The target was a type III secretion system chaperone from Pseudochelatococcus lubricantis.

Target sequence: MSTLADPTFLFSEFGRKLGLPDLKLDDNNAIRLTFDDIVIDAQYDPDKRHLILLSVIGNLPAAVDTERYANLLEVNLAGLLVGTGAIGLDRQENRLIYADHLSFEGLEQAAFEEFFRQSVNVAEAWRNLISSREFTADARPDAVSAGEQLASLRV

Starting binder: SDPASPERLTLTDRDGKPHDLTLIFIVYKTAERSLVVREGIDDEGFTYPVAVIFVNEDGEWRVELAALL

Backbone model:
């Protein structure tokens, strides 16, 4: 038995709360939303009854070494243990892309809207990581004892 | 202190804002390196997870990277 979540209704109600009248999927079942400077591209697949979400995070620095890719993969692993989205690499444009999906089985409006909120927050977190000094610059060693850690947390 | 310590860990972000982080779970830990997930509580009372990578250098643990998830 499937629950008949209606993407037309879900997006319409989401748009009303955002002050965006007539928010709807286009003829390709796709939509683009911008939250400040985070761009979310989503596409509904009616056969699988799920929404695919992509957000281009940004270009990686030109001189990304193996350790930086390993750090990205380690953070991605931790993210998969607390959520469902993940990063991937667009090698053509050297861009980091965040991707997730949302099943429409039993989906309610609140969960639909929360998915976008969480996705924007995660995309922003990834962008902060790849733009950070620790990721982009020549690192200088910081000597920090475990009891006196003074590391930067990117927010 | 120990990356797996149950005591809260305070890390400061680049804007100078402190984050008090409580251990949720350990992804892995070796003598030299560890990856853990910790959790903070924001000003509105919501939890947020943080990945923390530690490196042990000469018996001293330091944070190599901390990232919101």
């Amino acid at each position: 038995m499937s629950t008949l979540a209606d993407p037309t209704f879900l997006f319409s109600e989401f748009g009303r709360k955002l002050g965006l009248p007539d928010l709807k999927l286009d003829d390709n079942n796709a939509i683009r939303l911008t939250f400040d400077d985070i761009v979310i591209d989503a596409q509904y697949d009616p056969d699988k009854r799920h929404l695919i979400l992509l957000s281009v995070i940004g270009n990686l620095p030109a001189a990304v070494d193996t350790e930086r890719y390993a750090n990205l993969l380690e953070v991605n692993l931790a993210g998969l243990l607390v959520g469902t989205g993940a990063i991937g690499l667009d090698r053509q444009e050297n861009r980091l892309i965040y991707a997730d999906h949302l099943s429409f089985e039993g989906l309610e409006q609140a969960a639909f809207e929360e998915f976008f909120r969480q996705s924007v927050n995660v995309a922003e977190a990834w962008r902060n990581l790849i733009s950070s000094r620790e990721f982009t610059a020549d690192a200088r060693p910081d000597a920090v004892s475990a009891g006196e850690q003074l590391a930067s947390l990117r927010v | 202190s120990d990356p797996a310590s149950p005591e809260r860990l305070t890390l400061t972000d680049r804007d100078g804002k402190p984050h008090d982080l409580t251990l949720i779970f350990i992804v892995y830990k070796t003598a030299e390196r560890s990856l853990v997930v910790r959790e903070g509580i924001d000003d509105e009372g919501f939890t947020y997870p943080v990945a923390v990578i530690f490196v042990n250098e000469d018996g001293e643990w330091r944070v190599e990277l901390a990232a919101l998830l």

All structures and binding outcomes described here were computed, and none was measured in an experiment.

## Design 1: positions 25, 29 and 64

The starting binder, the first reference, received three changes: Phe25 to Leu, Lys29 to Ala and Glu64 to Lys. Phe25 had packed against target Leu81 and Val82, Lys29 had no steady contact, and Glu64 lay near the like charge of target Glu67. Predicted affinity was about the same, and the reference stood. In a shifted pose, Leu25 touched only Leu81, Ala29 stayed free and Lys64 merely grazed the target. Any benefit of removing the repulsion may have been offset by lost packing.

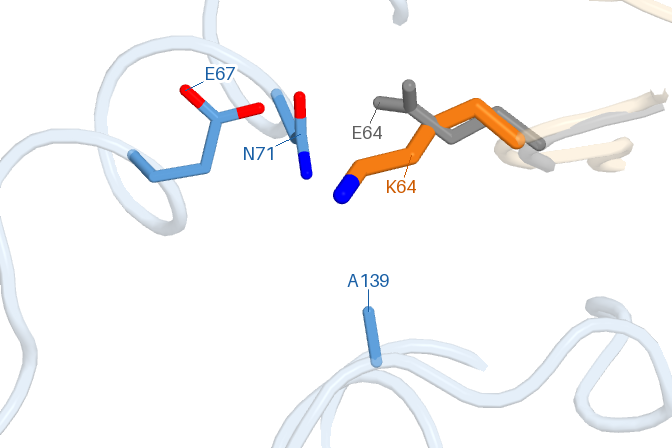
Glu64 to Lys near target Glu67, Asn71 and Ala139, with the old side chain gray, the new one orange and target residues blue. Dashes in these pictures mark polar contacts in a single prediction; the text follows the consensus of the predictions, so the two can differ.

## Design 2: position 68

Leu68, in the binder's fifth strand, had rested against target Arg154 and was changed to Pro. This was predicted to boost binding, and the design became the reference. The pose shifted, leaving Pro68 in light contact with target Ala125. So slight a contact explained little, but proline's ring may have held the strand's end in a favorable shape.

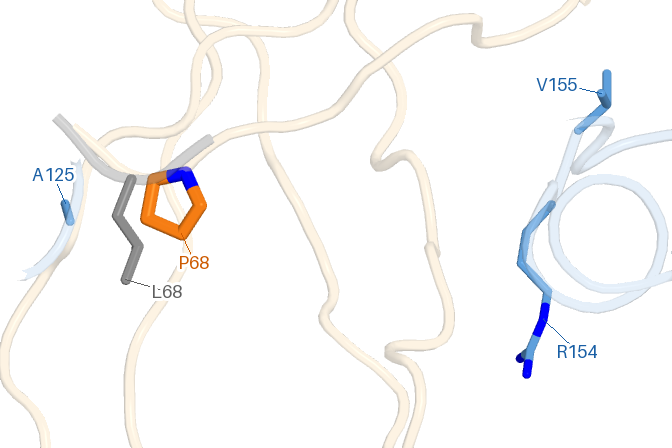
Leu68 to Pro, with target Ala125, Arg154 and Val155.

## Design 3: position 64

The binder's Glu64, hydrogen-bonded to target Asn71 and close to Glu67 and Glu74, was changed to Asp. No real difference in binding was predicted, and Glu was kept. The shorter acid lost the hydrogen bond but also escaped Glu74, effects that perhaps canceled.

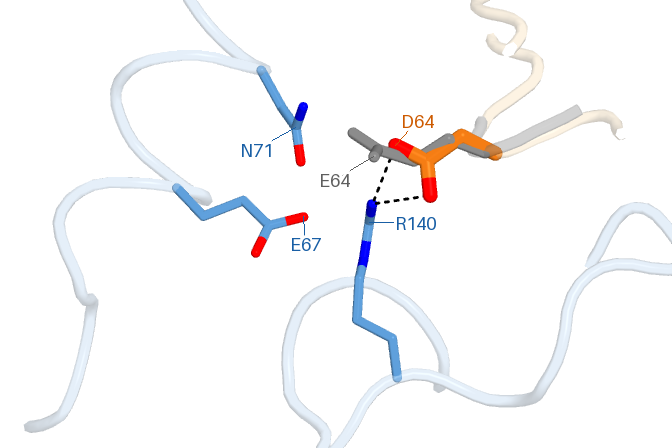
Glu64 to Asp, with target Glu67, Asn71 and Arg140.

## Design 4: position 11

In the binder's first strand, Leu11 was changed to Pro. It had only brushed target Leu153. The design was expected to be a far weaker binder and was dropped. Pro11 made no steady contact, the pose moved, and binder Val37 lost target Ala78. Proline lacks the backbone NH used in strand pairing, so it probably disturbed the sheet.

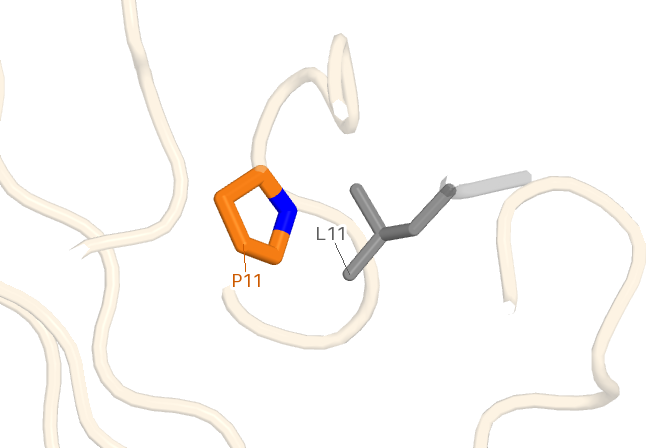
Leu11 to Pro, with the old binder laid onto the new pose and no target residue near enough to draw.

## Design 5: position 36

Val36, a third-strand binder residue with no steady target contact, was changed to Leu. Predicted affinity was lower, so Val stayed. Leu36 made no steady contact either, leaving the loss unexplained by the interface. Valine's greater preference for strands may have mattered.

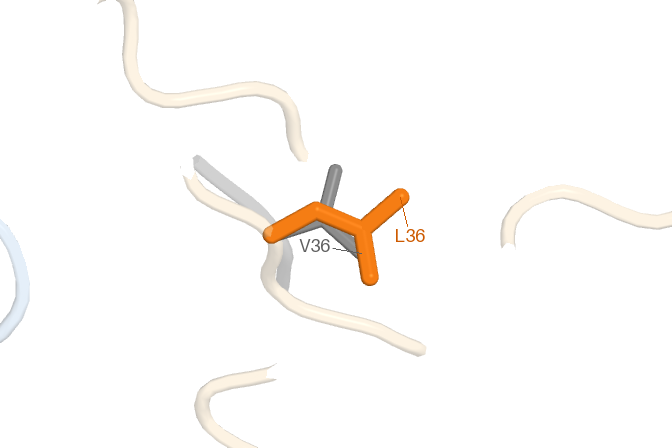
Val36 to Leu, with no target residue near enough to draw.

## Design 6: position 6

Pro6, in a binder loop without steady target contact, was changed to Ala. Predicted binding was essentially unchanged, as was the reference. Ala6 also stayed clear, although a shift brought binder His19 and Ala66 against target Leu150. The loop apparently did not need proline's rigidity.

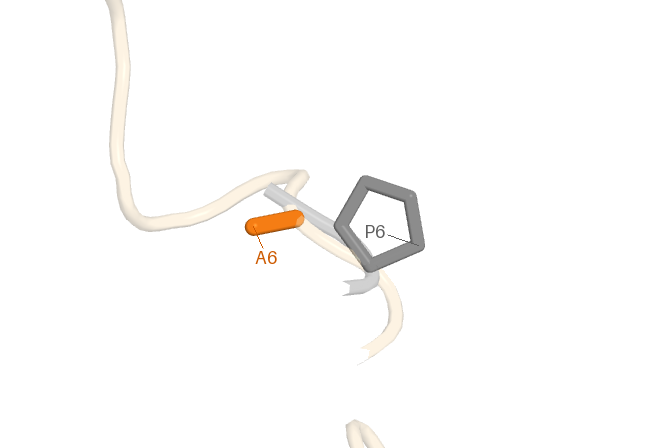
Pro6 to Ala, with no target residue within drawing range.

## Design 7: positions 27, 65 and 67

This design combined Val27 to Gln, Leu65 to Gly and Ala67 to Pro. On the target, Val27 had touched Leu77 and Leu81, Leu65 had touched Asn71 and Leu129, and Ala67 had touched Val75 and Leu129. Together the changes were predicted to destabilize the complex severely, and none was kept. The binder could not be placed reliably. A polar group among leucines, a deleted side chain and a proline within a strand were all plausible causes, but could not be told apart.

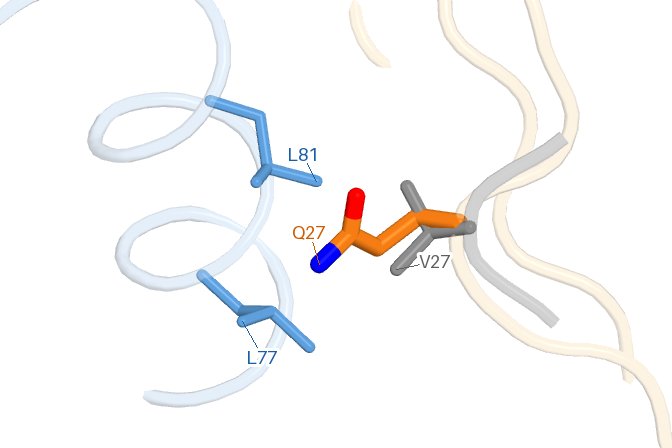
Val27 to Gln beside target Leu77 and Leu81, with the variant laid onto the earlier design's pose.

## Design 8: position 28

The binder's Tyr28, which hydrogen-bonded to target Glu74, was changed to Asp. The change was predicted to diminish binding and was set aside. Asp28 had no steady contact, probably because a short, negatively charged side chain could neither reach nor complement the glutamate.

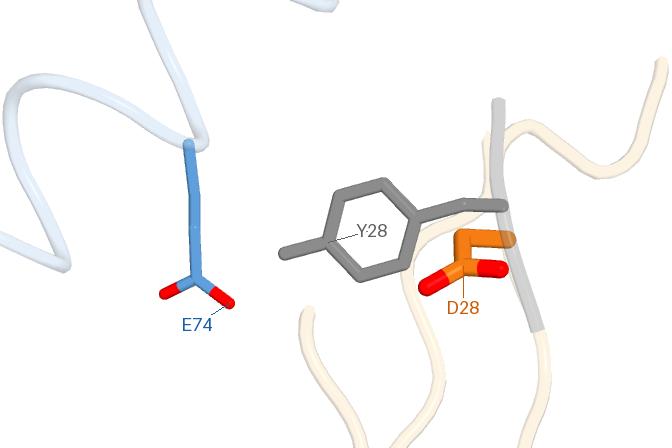
Tyr28 to Asp, with target Glu74.

## Design 9: position 35

Leu35, in the binder's third strand, lay against target Glu74 and Ala78 and was changed to Phe. Predicted affinity was much lower, and Leu was retained. No dependable pose emerged, suggesting that the rigid ring fitted poorly against this helix.

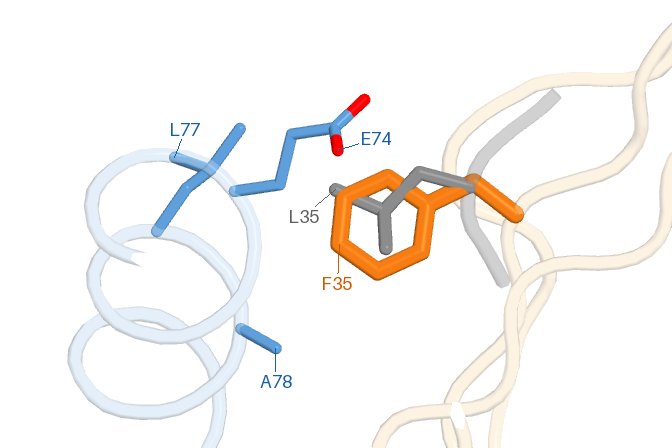
Leu35 to Phe, with target Glu74, Leu77 and Ala78.

## Design 10: positions 6, 49 and 63

The binder changes were Pro6 to Ala, Pro49 to Lys and Val63 to Ile. Of the old residues, only Pro49 had a steady contact, with target Val82. The design was expected to be a stronger binder, and all three changes entered the reference.

Ala6 remained free, Lys49 still packed against Val82, and Ile63 grazed target Leu150. As the pose shifted, binder Val27, Val37 and Phe46 gained contacts with target Ala78, Val82 and Arg117, respectively, while binder Glu64 left target Asn71 and Glu74. Removing proline from the fourth strand may have helped, but that change was not tested alone.

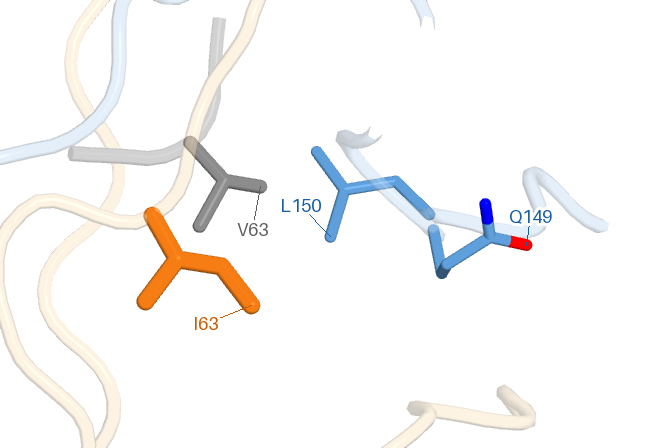
Val63 to Ile, with target Gln149 and Leu150.

## Design 11: position 14

Arg14, in a binder loop, was changed to Lys. It had packed against target Ser132 and formed a salt bridge with Glu134. Predicted affinity held roughly level, and Arg remained. Lys14 had no steady contact in the shifted pose, so this salt bridge seemed to contribute little, as is common for solvent-exposed charge pairs.

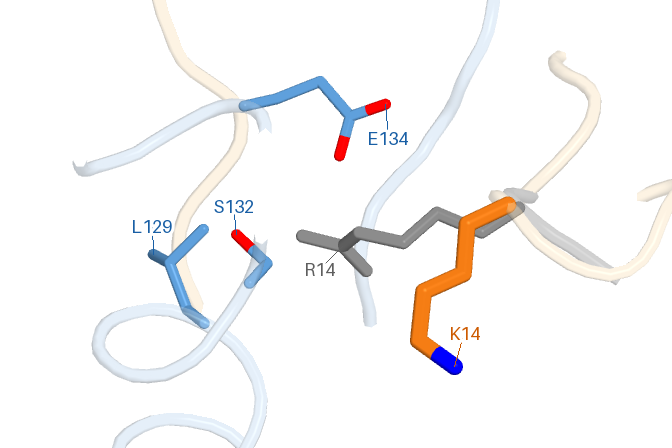
Arg14 to Lys, with target Leu129, Ser132 and Glu134.

## Design 12: position 69

The binder's last residue, Leu69, sat against target Ala78 and Gly79 and was changed to Arg. This was predicted to diminish binding sharply and was discarded. Arg69 kept Gly79 and hydrogen-bonded to the backbone of target Gly85, but lost Ala78. Despite some gains elsewhere, binder Val27 and Ile53 lost target Leu77 and Glu74. The new bond probably could not repay the cost of putting a long, charged side chain on a nonpolar patch.

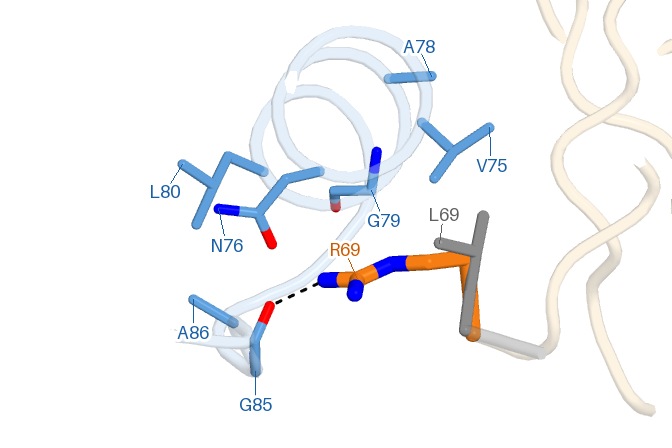
Leu69 to Arg, with nearby target residues including Ala78, Gly79 and Gly85.

## Design 13: position 68

The binder's Pro68 was changed to Ile. By now it nestled against target Val122, Ala125 and Trp126, with its backbone hydrogen-bonded to Trp126. The change was predicted to destabilize the complex, so Pro stayed. Ile68 touched only Ala125, and binder Val27 and Leu35 slipped off target Ala78. With both Leu and Ile faring worse, proline's compact shape seemed to matter more than hydrophobic bulk.

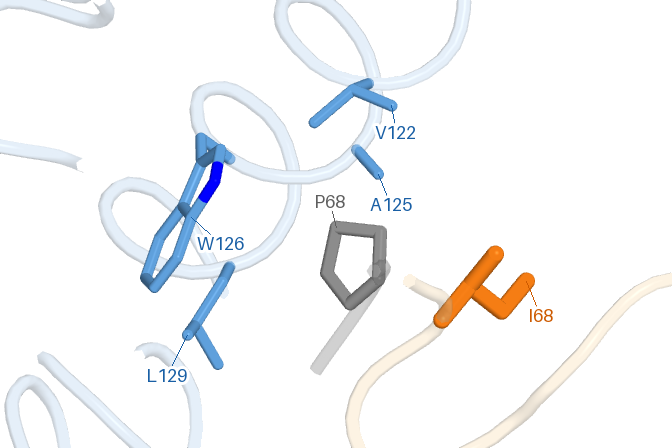
Pro68 to Ile, with target Val122, Ala125, Trp126 and Leu129.

## Design 14: position 37

Binder Val37, which rested on target Val82, was changed to Glu. A much weaker binder was expected, and the change was not adopted. The complex had no reliable pose, most likely because a charge was being buried against a nonpolar surface with no partner.

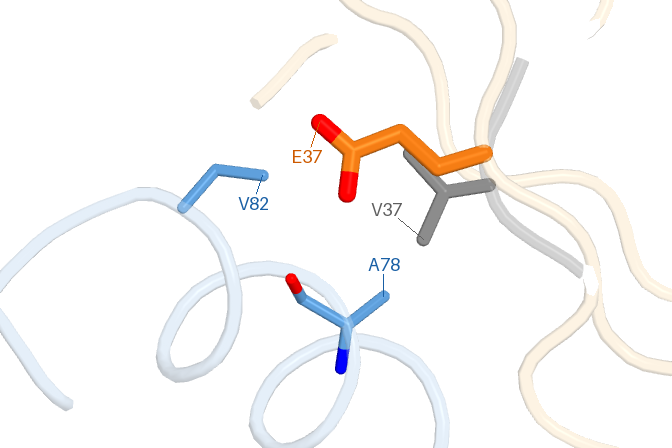
Val37 to Glu, with target Ala78 and Val82.

## Design 15: position 28

Tyr28, the binder's hydrogen-bond donor to target Glu74, was changed to His. Predicted affinity was lower, and Tyr was kept. His28 preserved the bond, but the pose shifted and, amid other rearrangements, binder Leu65 lost target Phe135. A hydrogen bond alone seemed insufficient, and tyrosine's reach may have allowed one without moving the binder.

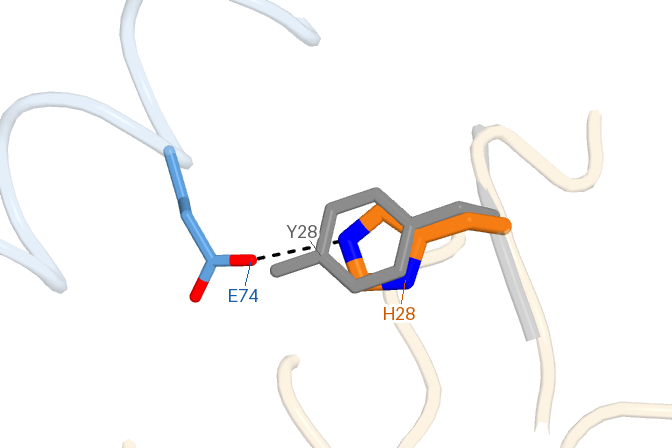
Tyr28 to His, with target Glu74.

## Design 16: position 67

The binder's Ala67, tucked against target Val75 and Trp126, was changed to Val. This was predicted to destabilize the complex greatly, and Ala remained. Val67 touched Val75 and Leu129 instead, while binder Val27, Ala51 and Ile53 lost target Ala78, Val75 and Asn71, respectively. The added bulk probably wedged the sheet away from the helix.

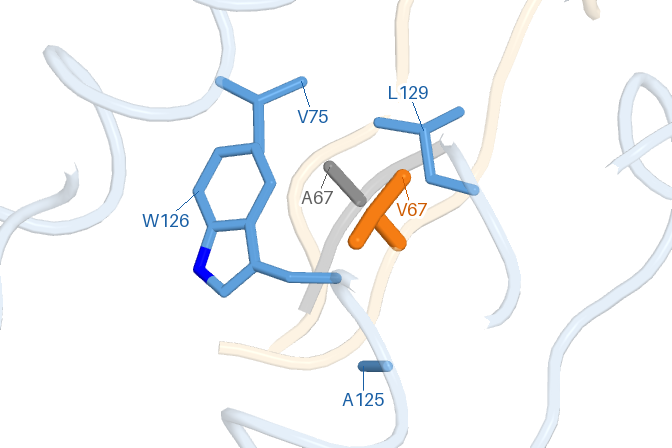
Ala67 to Val, with target Val75, Ala125, Trp126 and Leu129.

## Design 17: position 25

Phe25, in the binder's second strand, touched target Leu81 and was changed to Lys. The change was predicted to boost binding, giving a new reference. Lys25 packed against both Leu81 and Val82, and binder Leu11 and Leu69 gained target Leu150 and Thr84. Lysine's flexible hydrocarbon stem could plausibly cover the nonpolar pair while its charged tip stayed in water.

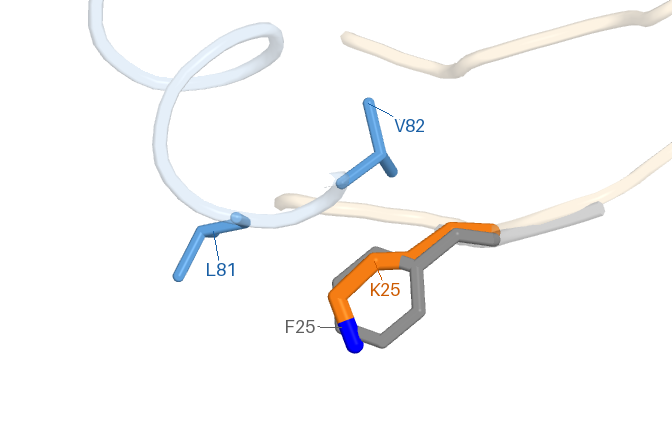
Phe25 to Lys, with target Leu81 and Val82.

## Design 18: position 63

Binder Ile63, now against target Gly147, was changed back to Val. Predicted binding hardly moved, and Ile was left in place. Val63 only brushed target Leu150, and binder Leu11 lost its contact there. The extra carbon appeared to matter little, which hinted that Lys49 had contributed to design 10.

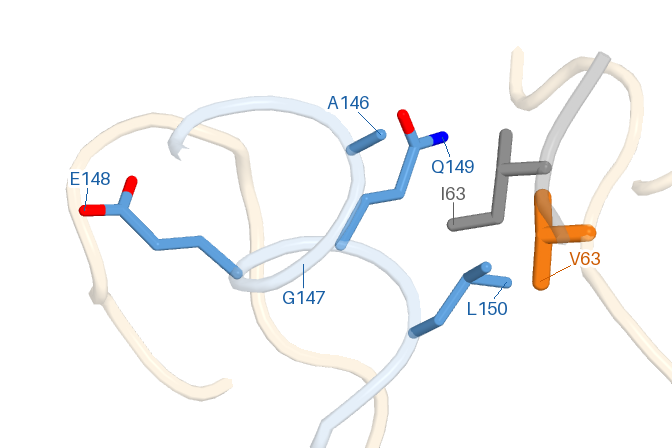
Ile63 to Val, with target residues Ala146 through Leu150.

## Design 19: position 35

Binder Leu35, still against target Glu74 and Ala78, was changed to Phe in the current reference. Predicted affinity was far lower, and the reference stood. This time Phe35 held both contacts, but binder Ala51 and Leu11 lost target Val75 and Leu150. As in design 9, the ring was probably too bulky for the space.

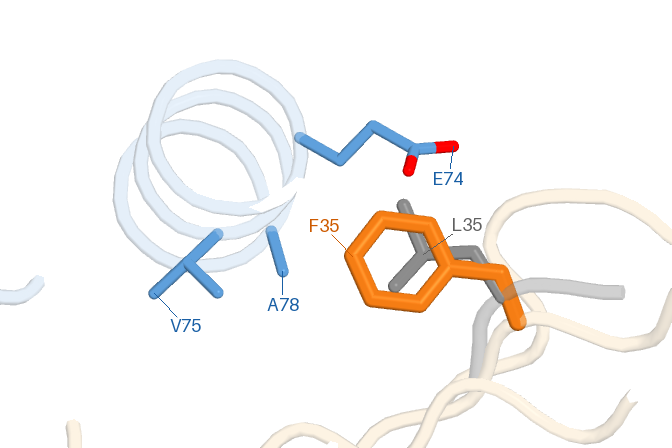
Leu35 to Phe, with target Glu74, Val75 and Ala78.

## The resulting binder

Design 17 was the best overall. It carried Pro6 to Ala, Phe25 to Lys, Pro49 to Lys, Val63 to Ile and Leu68 to Pro, and was expected to be a far stronger binder than the start, with a confidently modelled interface.

Final binder: SDPASAERLTLTDRDGKPHDLTLIKIVYKTAERSLVVREGIDDEGFTYKVAVIFVNEDGEWRIELAAPL

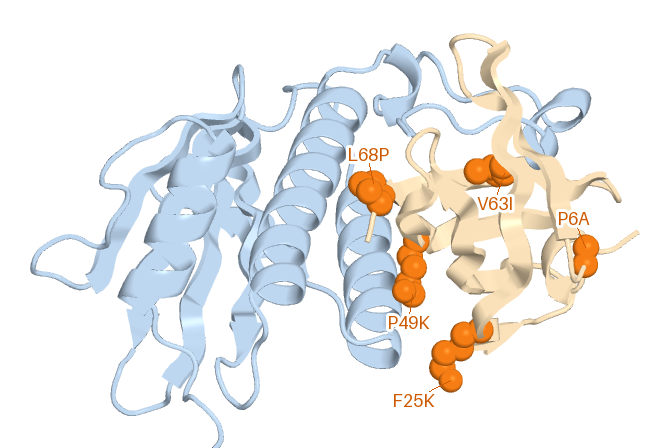
The final complex, with the target pale blue, the binder pale orange and side chains that differ from the start as orange spheres.

The predictions favored a binder sheet fitted closely to the target helix bearing Glu74, Val75, Ala78, Leu81 and Val82. Small or medium nonpolar side chains covered it: the binder's Val27, Leu35, Val37, Ala51, Ile53, Ala67 and Leu69. Binder Tyr28 and Arg33 supplied polar partners for target Glu74, and Lys was preferred to Phe at binder position 25. Around target Trp126 and Leu129, the best arrangement had Leu65, a small Ala67 and a compact Pro68 on the binder. Binder positions 6, 14, 63 and 64 tolerated the alternatives tried.

The predictions argued against extra bulk at binder positions 35 and 67, charge at 37 and 69, shorter replacements for Tyr28, Leu at 36 and Pro at 11. Throughout, they favored preserving the close fit of the sheet over gaining an isolated hydrogen bond.